The surface covered by the binder consisted of a short strand and the loops around it, where hydrophobic side chains lay among arginines and small polar residues. It belonged to a ubiquitin-like protease family profile domain-containing protein from Lentinula, and the sequence used may represent one domain of that protein.

Target sequence: MPRIPLIIAQYTNSGHRNGPDHKHWAIVALQSQNTADIFELVGNSDTFTYIPRKVTRFSESQRLCGGYIVGTIDLSQVQWLYETLRQVPIHRFHESWDCQSWVLDALLYLRELTQGVVTENIGRAHIQAEMSNEYHRWQYGGQIIQERLFPSDSD

The starting design was a helical minibinder of 65 residues: RSFMEQIRDLFDYETLEEQEGFLEQIAGAIEELLAQGLISPEQFEKMMNQLQEAIDEHEEERRKQ

Predicted complex (target, then binder):
């Protein structure tokens, strides 16, 4: 079975709490530039819920503003991710815990649960620095993550 | 951010069929939050009304297709 990249994707928010460190994050398993499985929280601090889904137009997002590779997974294991990430605790009514916190907790959970999925030795601070670098790259017209991972074999 | 704004953001790159599936998932998740006691009946009603607005917008967009 082919292995596919597992990334953190970041999205601009259309809300009033827009800052460099407060982008929306999701875990994404990418089969191609456009076919992806998205694992994320939806809602606000009082209503966070886990809503994983498959999309076929990933590269058409107007909000996507960078991403960072955090591992790889067998294509056959993507359905296992759907159920496994449901197990990650969701904290509500915590002012310093949000969708980015869930992503970081989820990556730690996956790394503790199994080997060969999440890249070893990438900590919270490193991930945050790389996400900031990828946002900066996007701001200056740089090639976005899925285009770099799947260079132009599909027109 | 309002719940409705989040729903609109999530339609950014989905087909109409994918949006239908996503709206069904959201409805189920809101029902589960109520069942677990994590939202009040008042919050549930507000969220379901906002979801109905998104459903109505989706159906109108579908008719234009």
């Amino acid at each position: 079975m082919p292995r596919i990249p597992l990334i953190i994707a970041q999205y601009t928010n259309s809300g009033h709490r827009n800052g460099p460190d407060h982008k929306h994050w999701a875990i994404v398993a990418l089969q191609s530039q456009n076919t992806a499985d998205i694992f994320e929280l939806v809602g606000n601090s009082d209503t966070f819920t886990y809503i994983p889904r498959k999309v076929t137009r990933f590269s058409e997002s107007q909000r996507l503003c960078g991403g960072y590779i955090v591992g790889t997974i067998d294509l056959s294991q993507v359905q296992w991710l759907y159920e496994t990430l449901r197990q990650v605790p969701i904290h509500r009514f915590h002012e310093s815990w949000d969708c980015q916190s869930w992503v970081l907790d989820a990556l730690l959970y996956l790394r503790e649960l199994t080997q060969g999925v999440v890249t070893e030795n990438i900590g919270r601070a490193h991930i945050q620095a790389e996400m900031s670098n990828e946002y900066h790259r996007w701001q200056y017209g740089g090639q976005i993550i899925q285009e770099r991972l799947f260079p132009s074999d599909s027109d | 951010r309002s719940f409705m704004e989040q729903i609109r953001d999530l339609f950014d790159y989905e087909t109409l069929e994918e949006q239908e599936g996503f709206l069904e998932q959201i409805a189920g998740a809101i029902e589960e939050l109520l069942a677990q006691g994590l939202i009040s009946p008042e919050q549930f009603e507000k969220m379901m009304n906002q979801l109905q607005e998104a459903i109505d917008e989706h159906e109108e967009e579908r008719r234009k297709q």

All structures and binding effects described here were predicted by computation, and none was measured in the laboratory. Each design made one replacement in the incumbent, the best design up to that point, and was compared with it.

## Design 1: Q6->M

In the binder's first helix, Q6 lay against target G43 and hydrogen-bonded to its backbone and to N44. Replacement with methionine was predicted to impair binding, and the starting design remained the incumbent. No reliable bound structure emerged, possibly because methionine cannot reproduce the hydrogen bonds of an amide.

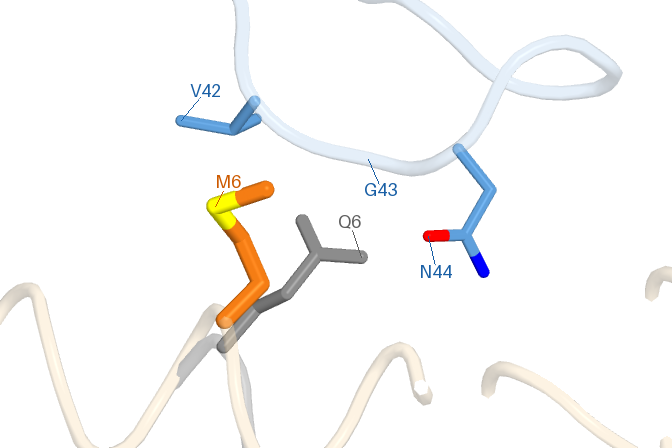
Q6->M near target V42, G43 and N44, with the old side chain in gray, the new one in orange and target residues in blue. Throughout, dashed lines are the polar contacts of just the one model drawn; the text counts only contacts that most of the models share.

## Design 2: E18->S

E18, in the binder's second helix, rested on target V55 and T56, with hydrogen bonds to the side chain and backbone of T56. Serine was expected to reduce affinity greatly and was not kept. The binder's placement became uncertain, and serine was probably too short to reach T56.

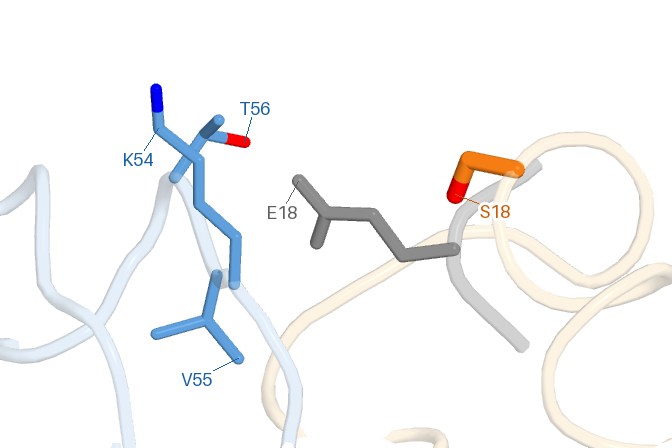
E18->S beside target K54, V55 and T56.

## Design 3: T15->D

Aspartate replaced T15, a binder loop residue that leaned on target R57. The prediction was for severely impaired binding, so threonine stayed. A carboxylate might seem suited to a nearby arginine, but no dependable complex was obtained. The loop may have needed the branched shape of threonine.

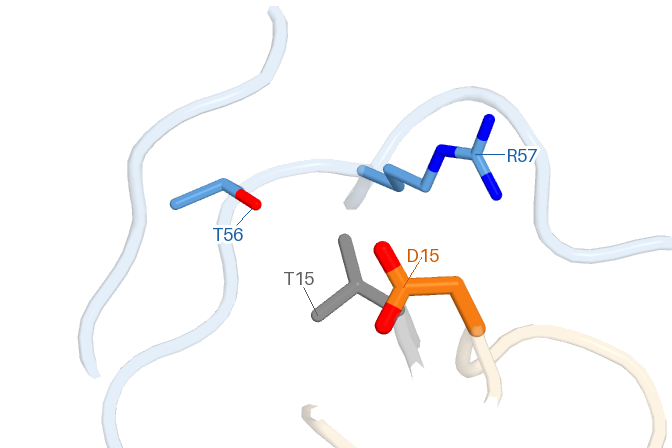
T15->D with target T56 and R57.

## Design 4: Q25->W

Q25, on the binder's second helix, contacted target I51 and hydrogen-bonded to the backbone of P52. Tryptophan was predicted to impair binding sharply and was discarded. The binder could not be placed with confidence, perhaps because a bulky ring could not substitute for the slender amide.

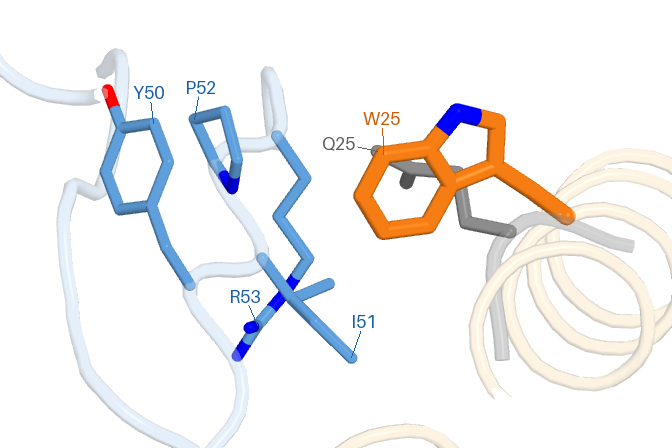
Q25->W alongside target Y50, I51, P52 and R53.

## Design 5: L38->I

The binder's loop residue L38 only grazed target D46 and R92. Its isomer isoleucine was expected to enhance affinity, and this design became the incumbent. The new side chain settled against R92, while binder D12 gained contact with target R63. Branching nearer the backbone may have fitted this edge of the interface better.

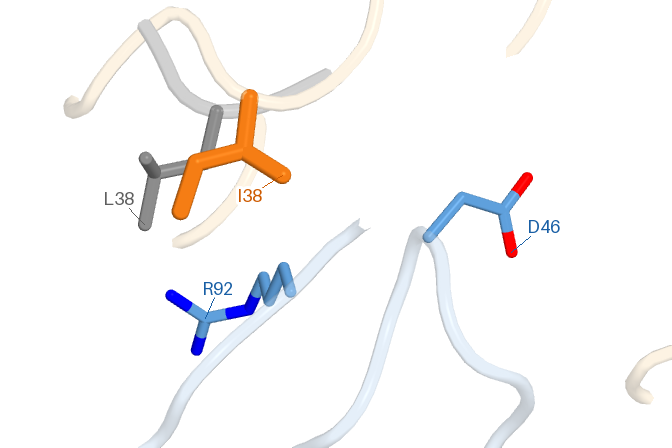
L38->I near target D46 and R92.

## Design 6: Y13->W

At the end of the binder's first helix, Y13 hydrogen-bonded to target Y11 and sat among target I38, V55, R57, F58, E60 and S61. With tryptophan, affinity was expected to fall steeply, and the incumbent stood. The indole touched target I38, R53 and S61 but made no bond to Y11. Binder Q6 lost its bond to target N44, and binder D12 its bond to Q62 and packing against R63, suggesting that the larger ring displaced the helix.

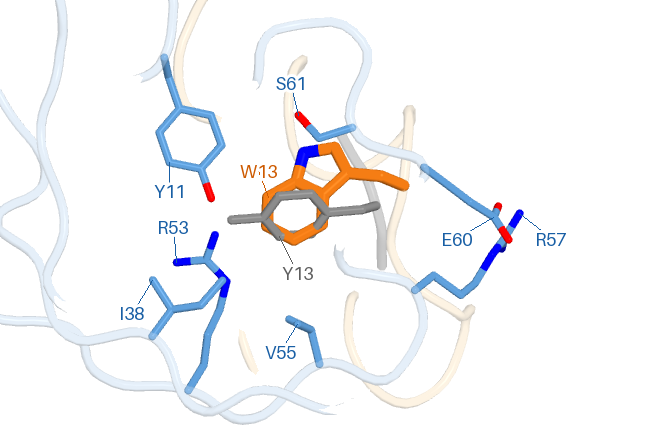
Y13->W among target Y11, I38, R53, V55, R57, E60 and S61.

## Design 7: A29->L

A29, in the binder's second helix, lay against target T49. Enlarging it to leucine was predicted to impair binding severely, so alanine was retained. There was no trustworthy bound arrangement to inspect, but the helix may have passed too close to the target to admit leucine.

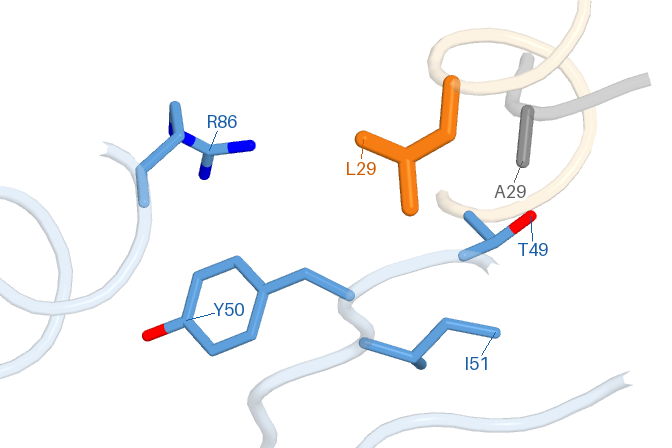
A29->L with target T49, Y50, I51 and R86.

## Design 8: Y13->E

Glutamate replaced binder Y13, removing the ring that bonded to target Y11 and contacted target I38, V55, R57, F58, E60 and S61. This was predicted to improve binding greatly and was carried forward with L38->I. E13 kept the Y11 bond and much of the packing, adding a salt bridge to target R53 and a backbone-to-backbone hydrogen bond with R57. Charge complementarity probably outweighed the packing lost at binder D12, Q25 and A29.

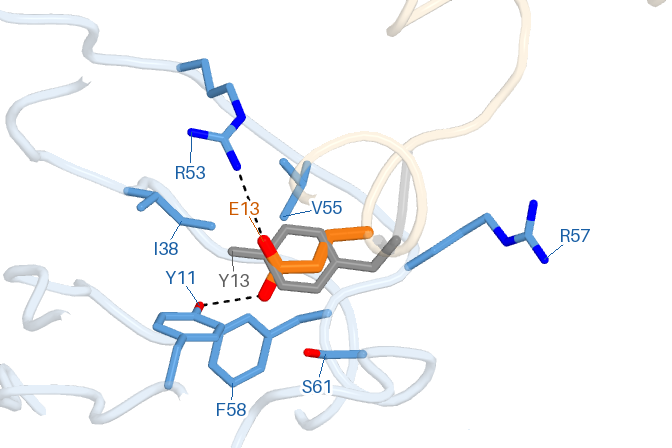
Y13->E among target Y11, I38, R53, V55, R57, F58 and S61.

## Design 9: E13->T

Binder E13, which paired with target R53 and bonded to Y11, was next exchanged for threonine. A large reduction in affinity was expected, and glutamate stayed. T13 still packed in the site and made backbone bonds with target T56 and R57, but the salt bridge and Y11 bond disappeared, and contacts shifted elsewhere. The reach and charge of glutamate thus seemed to matter more than simply removing the ring.

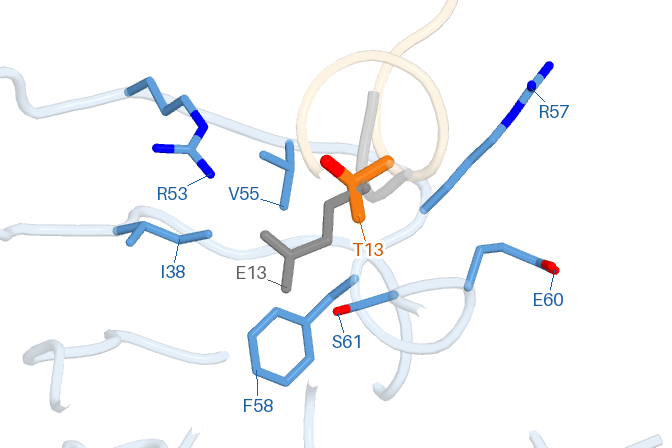
E13->T among target I38, R53, V55, R57, F58, E60 and S61.

## Design 10: I7->V

I7, in the binder's first helix, was in contact with target V42. Trimming it to valine was predicted to improve binding, giving a new incumbent. V7 merely brushed V42, but binder F3 gained contact with target T47, and binder E13 formed a salt bridge with target R63. The smaller residue may have let the helix settle more favorably.

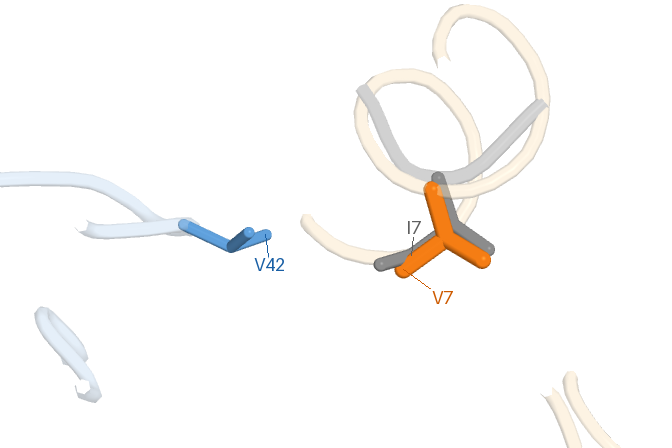
I7->V next to target V42.

## Design 11: F22->Y

From the binder's second helix, F22 lay across target I51 and R53. Adding a hydroxyl was expected to reduce affinity, so phenylalanine remained. Tyrosine kept the R53 contact and hydrogen-bonded to the backbone of target K54, but it left I51, and binder E13 lost its salt bridge to target R63. The new bond apparently did not repay those losses.

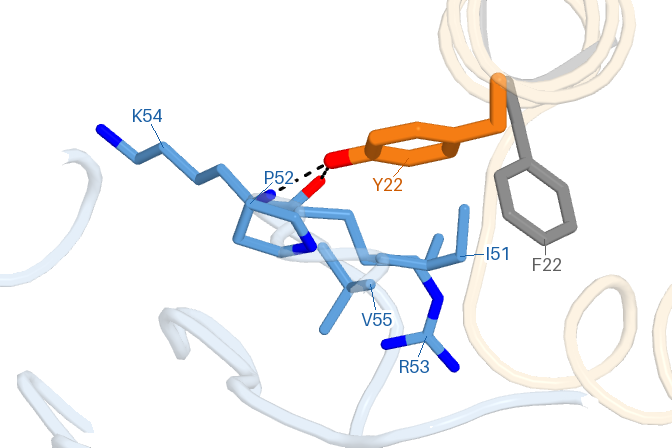
F22->Y beside target I51, P52, R53, K54 and V55.

## Design 12: E18->K

Lysine reversed the charge of binder E18, which touched target V55 and hydrogen-bonded to T56. Binding was predicted to be greatly impaired, and the replacement was dropped. No convincing complex resulted. Together with the serine result, this suggested a need for both length and a hydrogen-bond acceptor, although repulsion from target R57 may also have contributed.

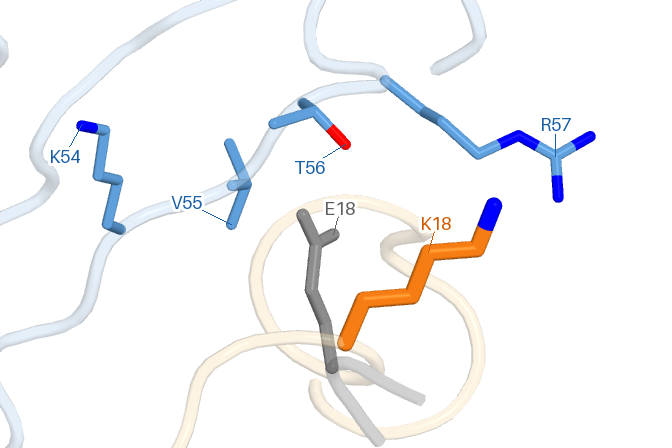
E18->K laid onto the earlier design's pose, with target K54, V55, T56 and R57.

## Design 13: L33->A

L33, in the binder's second helix, made only glancing contact with target T47, F48 and R92. Alanine was expected to reduce affinity sharply and was not adopted. The binding geometry became uncertain. Such light contacts did not explain the result, though leucine may have supported the binder's own fold.

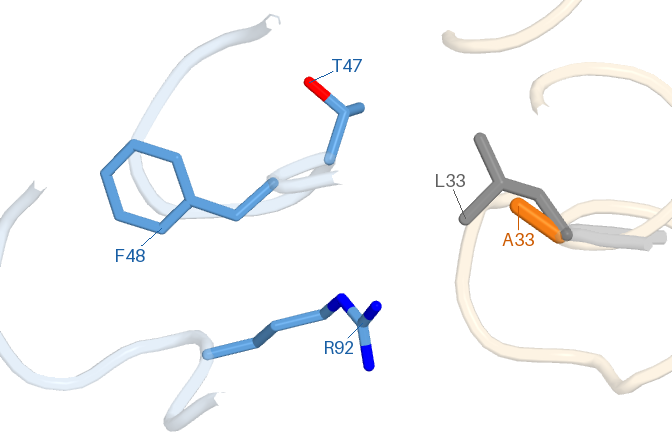
L33->A near target T47, F48 and R92.

## Design 14: E14->Q

The binder's loop residue E14 formed a salt bridge with target R53 and rested on V55. Neutral glutamine was predicted to improve binding and entered the incumbent. Q14 gave up those contacts and made a backbone hydrogen bond to target R57. Binder E13 gained a bond to target S61, and binder Q6 and Q25 packed against target V42 and I51, respectively, while binder R1, F3 and Q6 shed other contacts. The benefit may have come from this wider adjustment.

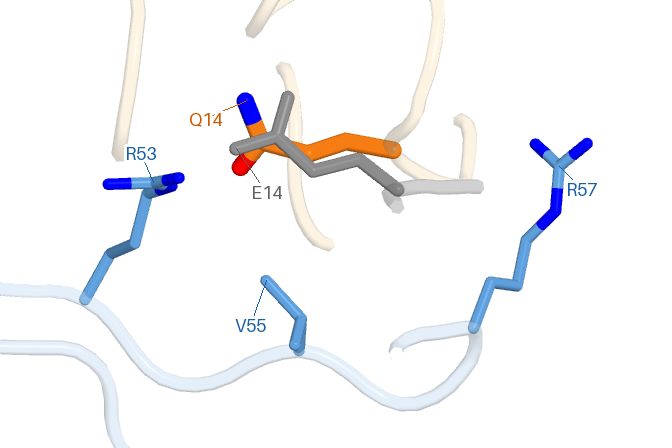
E14->Q with target R53, V55 and R57.

## Design 15: R1->K

At the binder's amino terminus, R1 made a backbone hydrogen bond to target N44. Lysine left predicted binding essentially unchanged, and arginine was kept. The bond persisted, as was reasonable for a main-chain interaction.

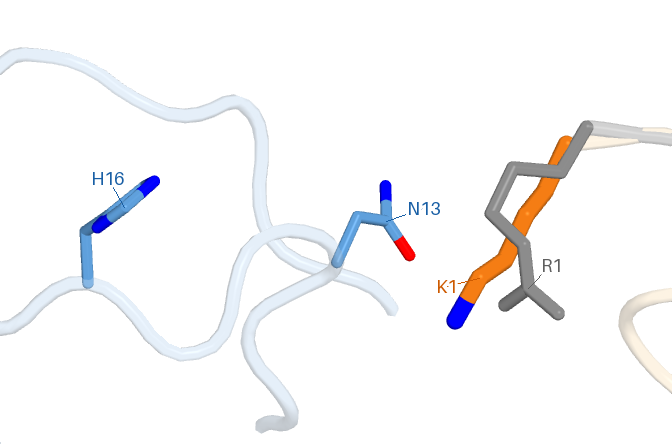
R1->K near target N13 and H16.

## Design 16: D9->T

D9, on the binder's first helix, lay against target R63. Threonine was expected to have little effect on affinity, so the incumbent held. T9 made the same contact, which suggested that a negative charge was unnecessary here.

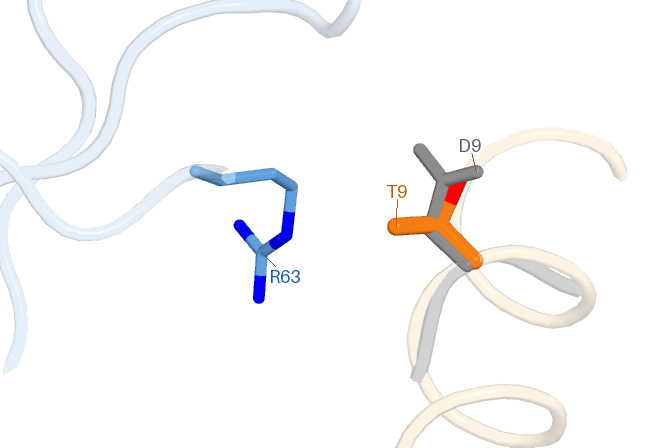
D9->T next to target R63.

## Design 17: Q14->L

Leucine replaced binder Q14, whose backbone bonded to target R57. Binding was predicted to be about the same, and glutamine stayed. L14 preserved that bond, although binder F22 lost contact with target I51. Either uncharged side chain seemed acceptable, probably because the backbone made the contact.

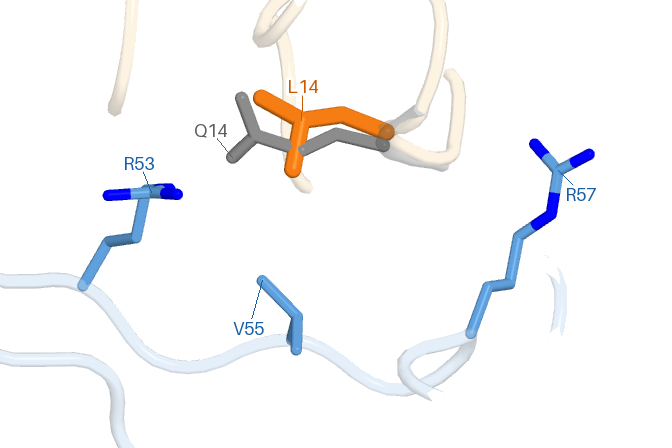
Q14->L with target R53, V55 and R57.

## The final design and the target's preferences

The best design overall was design 14, which carried I7->V + Y13->E + E14->Q + L38->I and was predicted to bind far better than the start, with a confidently modelled interface.

Final sequence: RSFMEQVRDLFDEQTLEEQEGFLEQIAGAIEELLAQGIISPEQFEKMMNQLQEAIDEHEEERRKQ

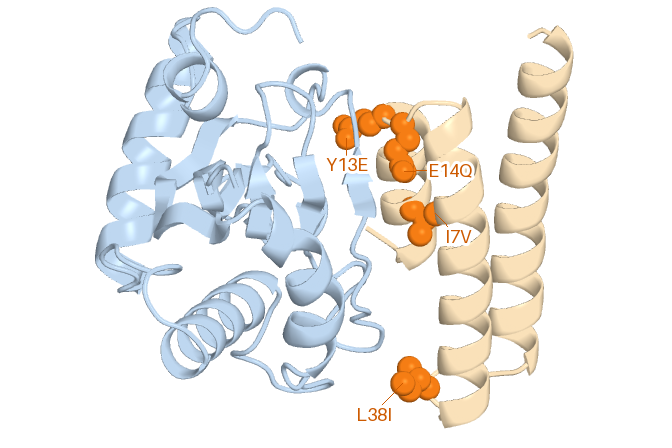
The final complex, with the target in pale blue, the binder in pale orange and the side chains that differ from the start as orange spheres.

The predictions favored glutamate at binder positions 13 and 18. In the final complex, E13 engaged target S61 and R63, having paired with R53 in an earlier design, while E18 hydrogen-bonded to target T56. Acidic residues were not favored everywhere, despite the target's arginines: position 14 did better uncharged, and position 15 preferred threonine to aspartate. The models also favored glutamines at binder positions 6 and 25, bonded to the target backbone at G43 and P52, and phenylalanine at 22, against target I51 and R53.

Around these contacts, the preferred binder residues were valine at 7, alanine at 29, leucine at 33 and isoleucine at 38, while positions 1 and 9 tolerated the replacements tried. The predictions argued against tryptophan or threonine at 13, serine or lysine at 18, methionine at 6, a ring hydroxyl at 22, added bulk at 25 or 29, and truncation at 33.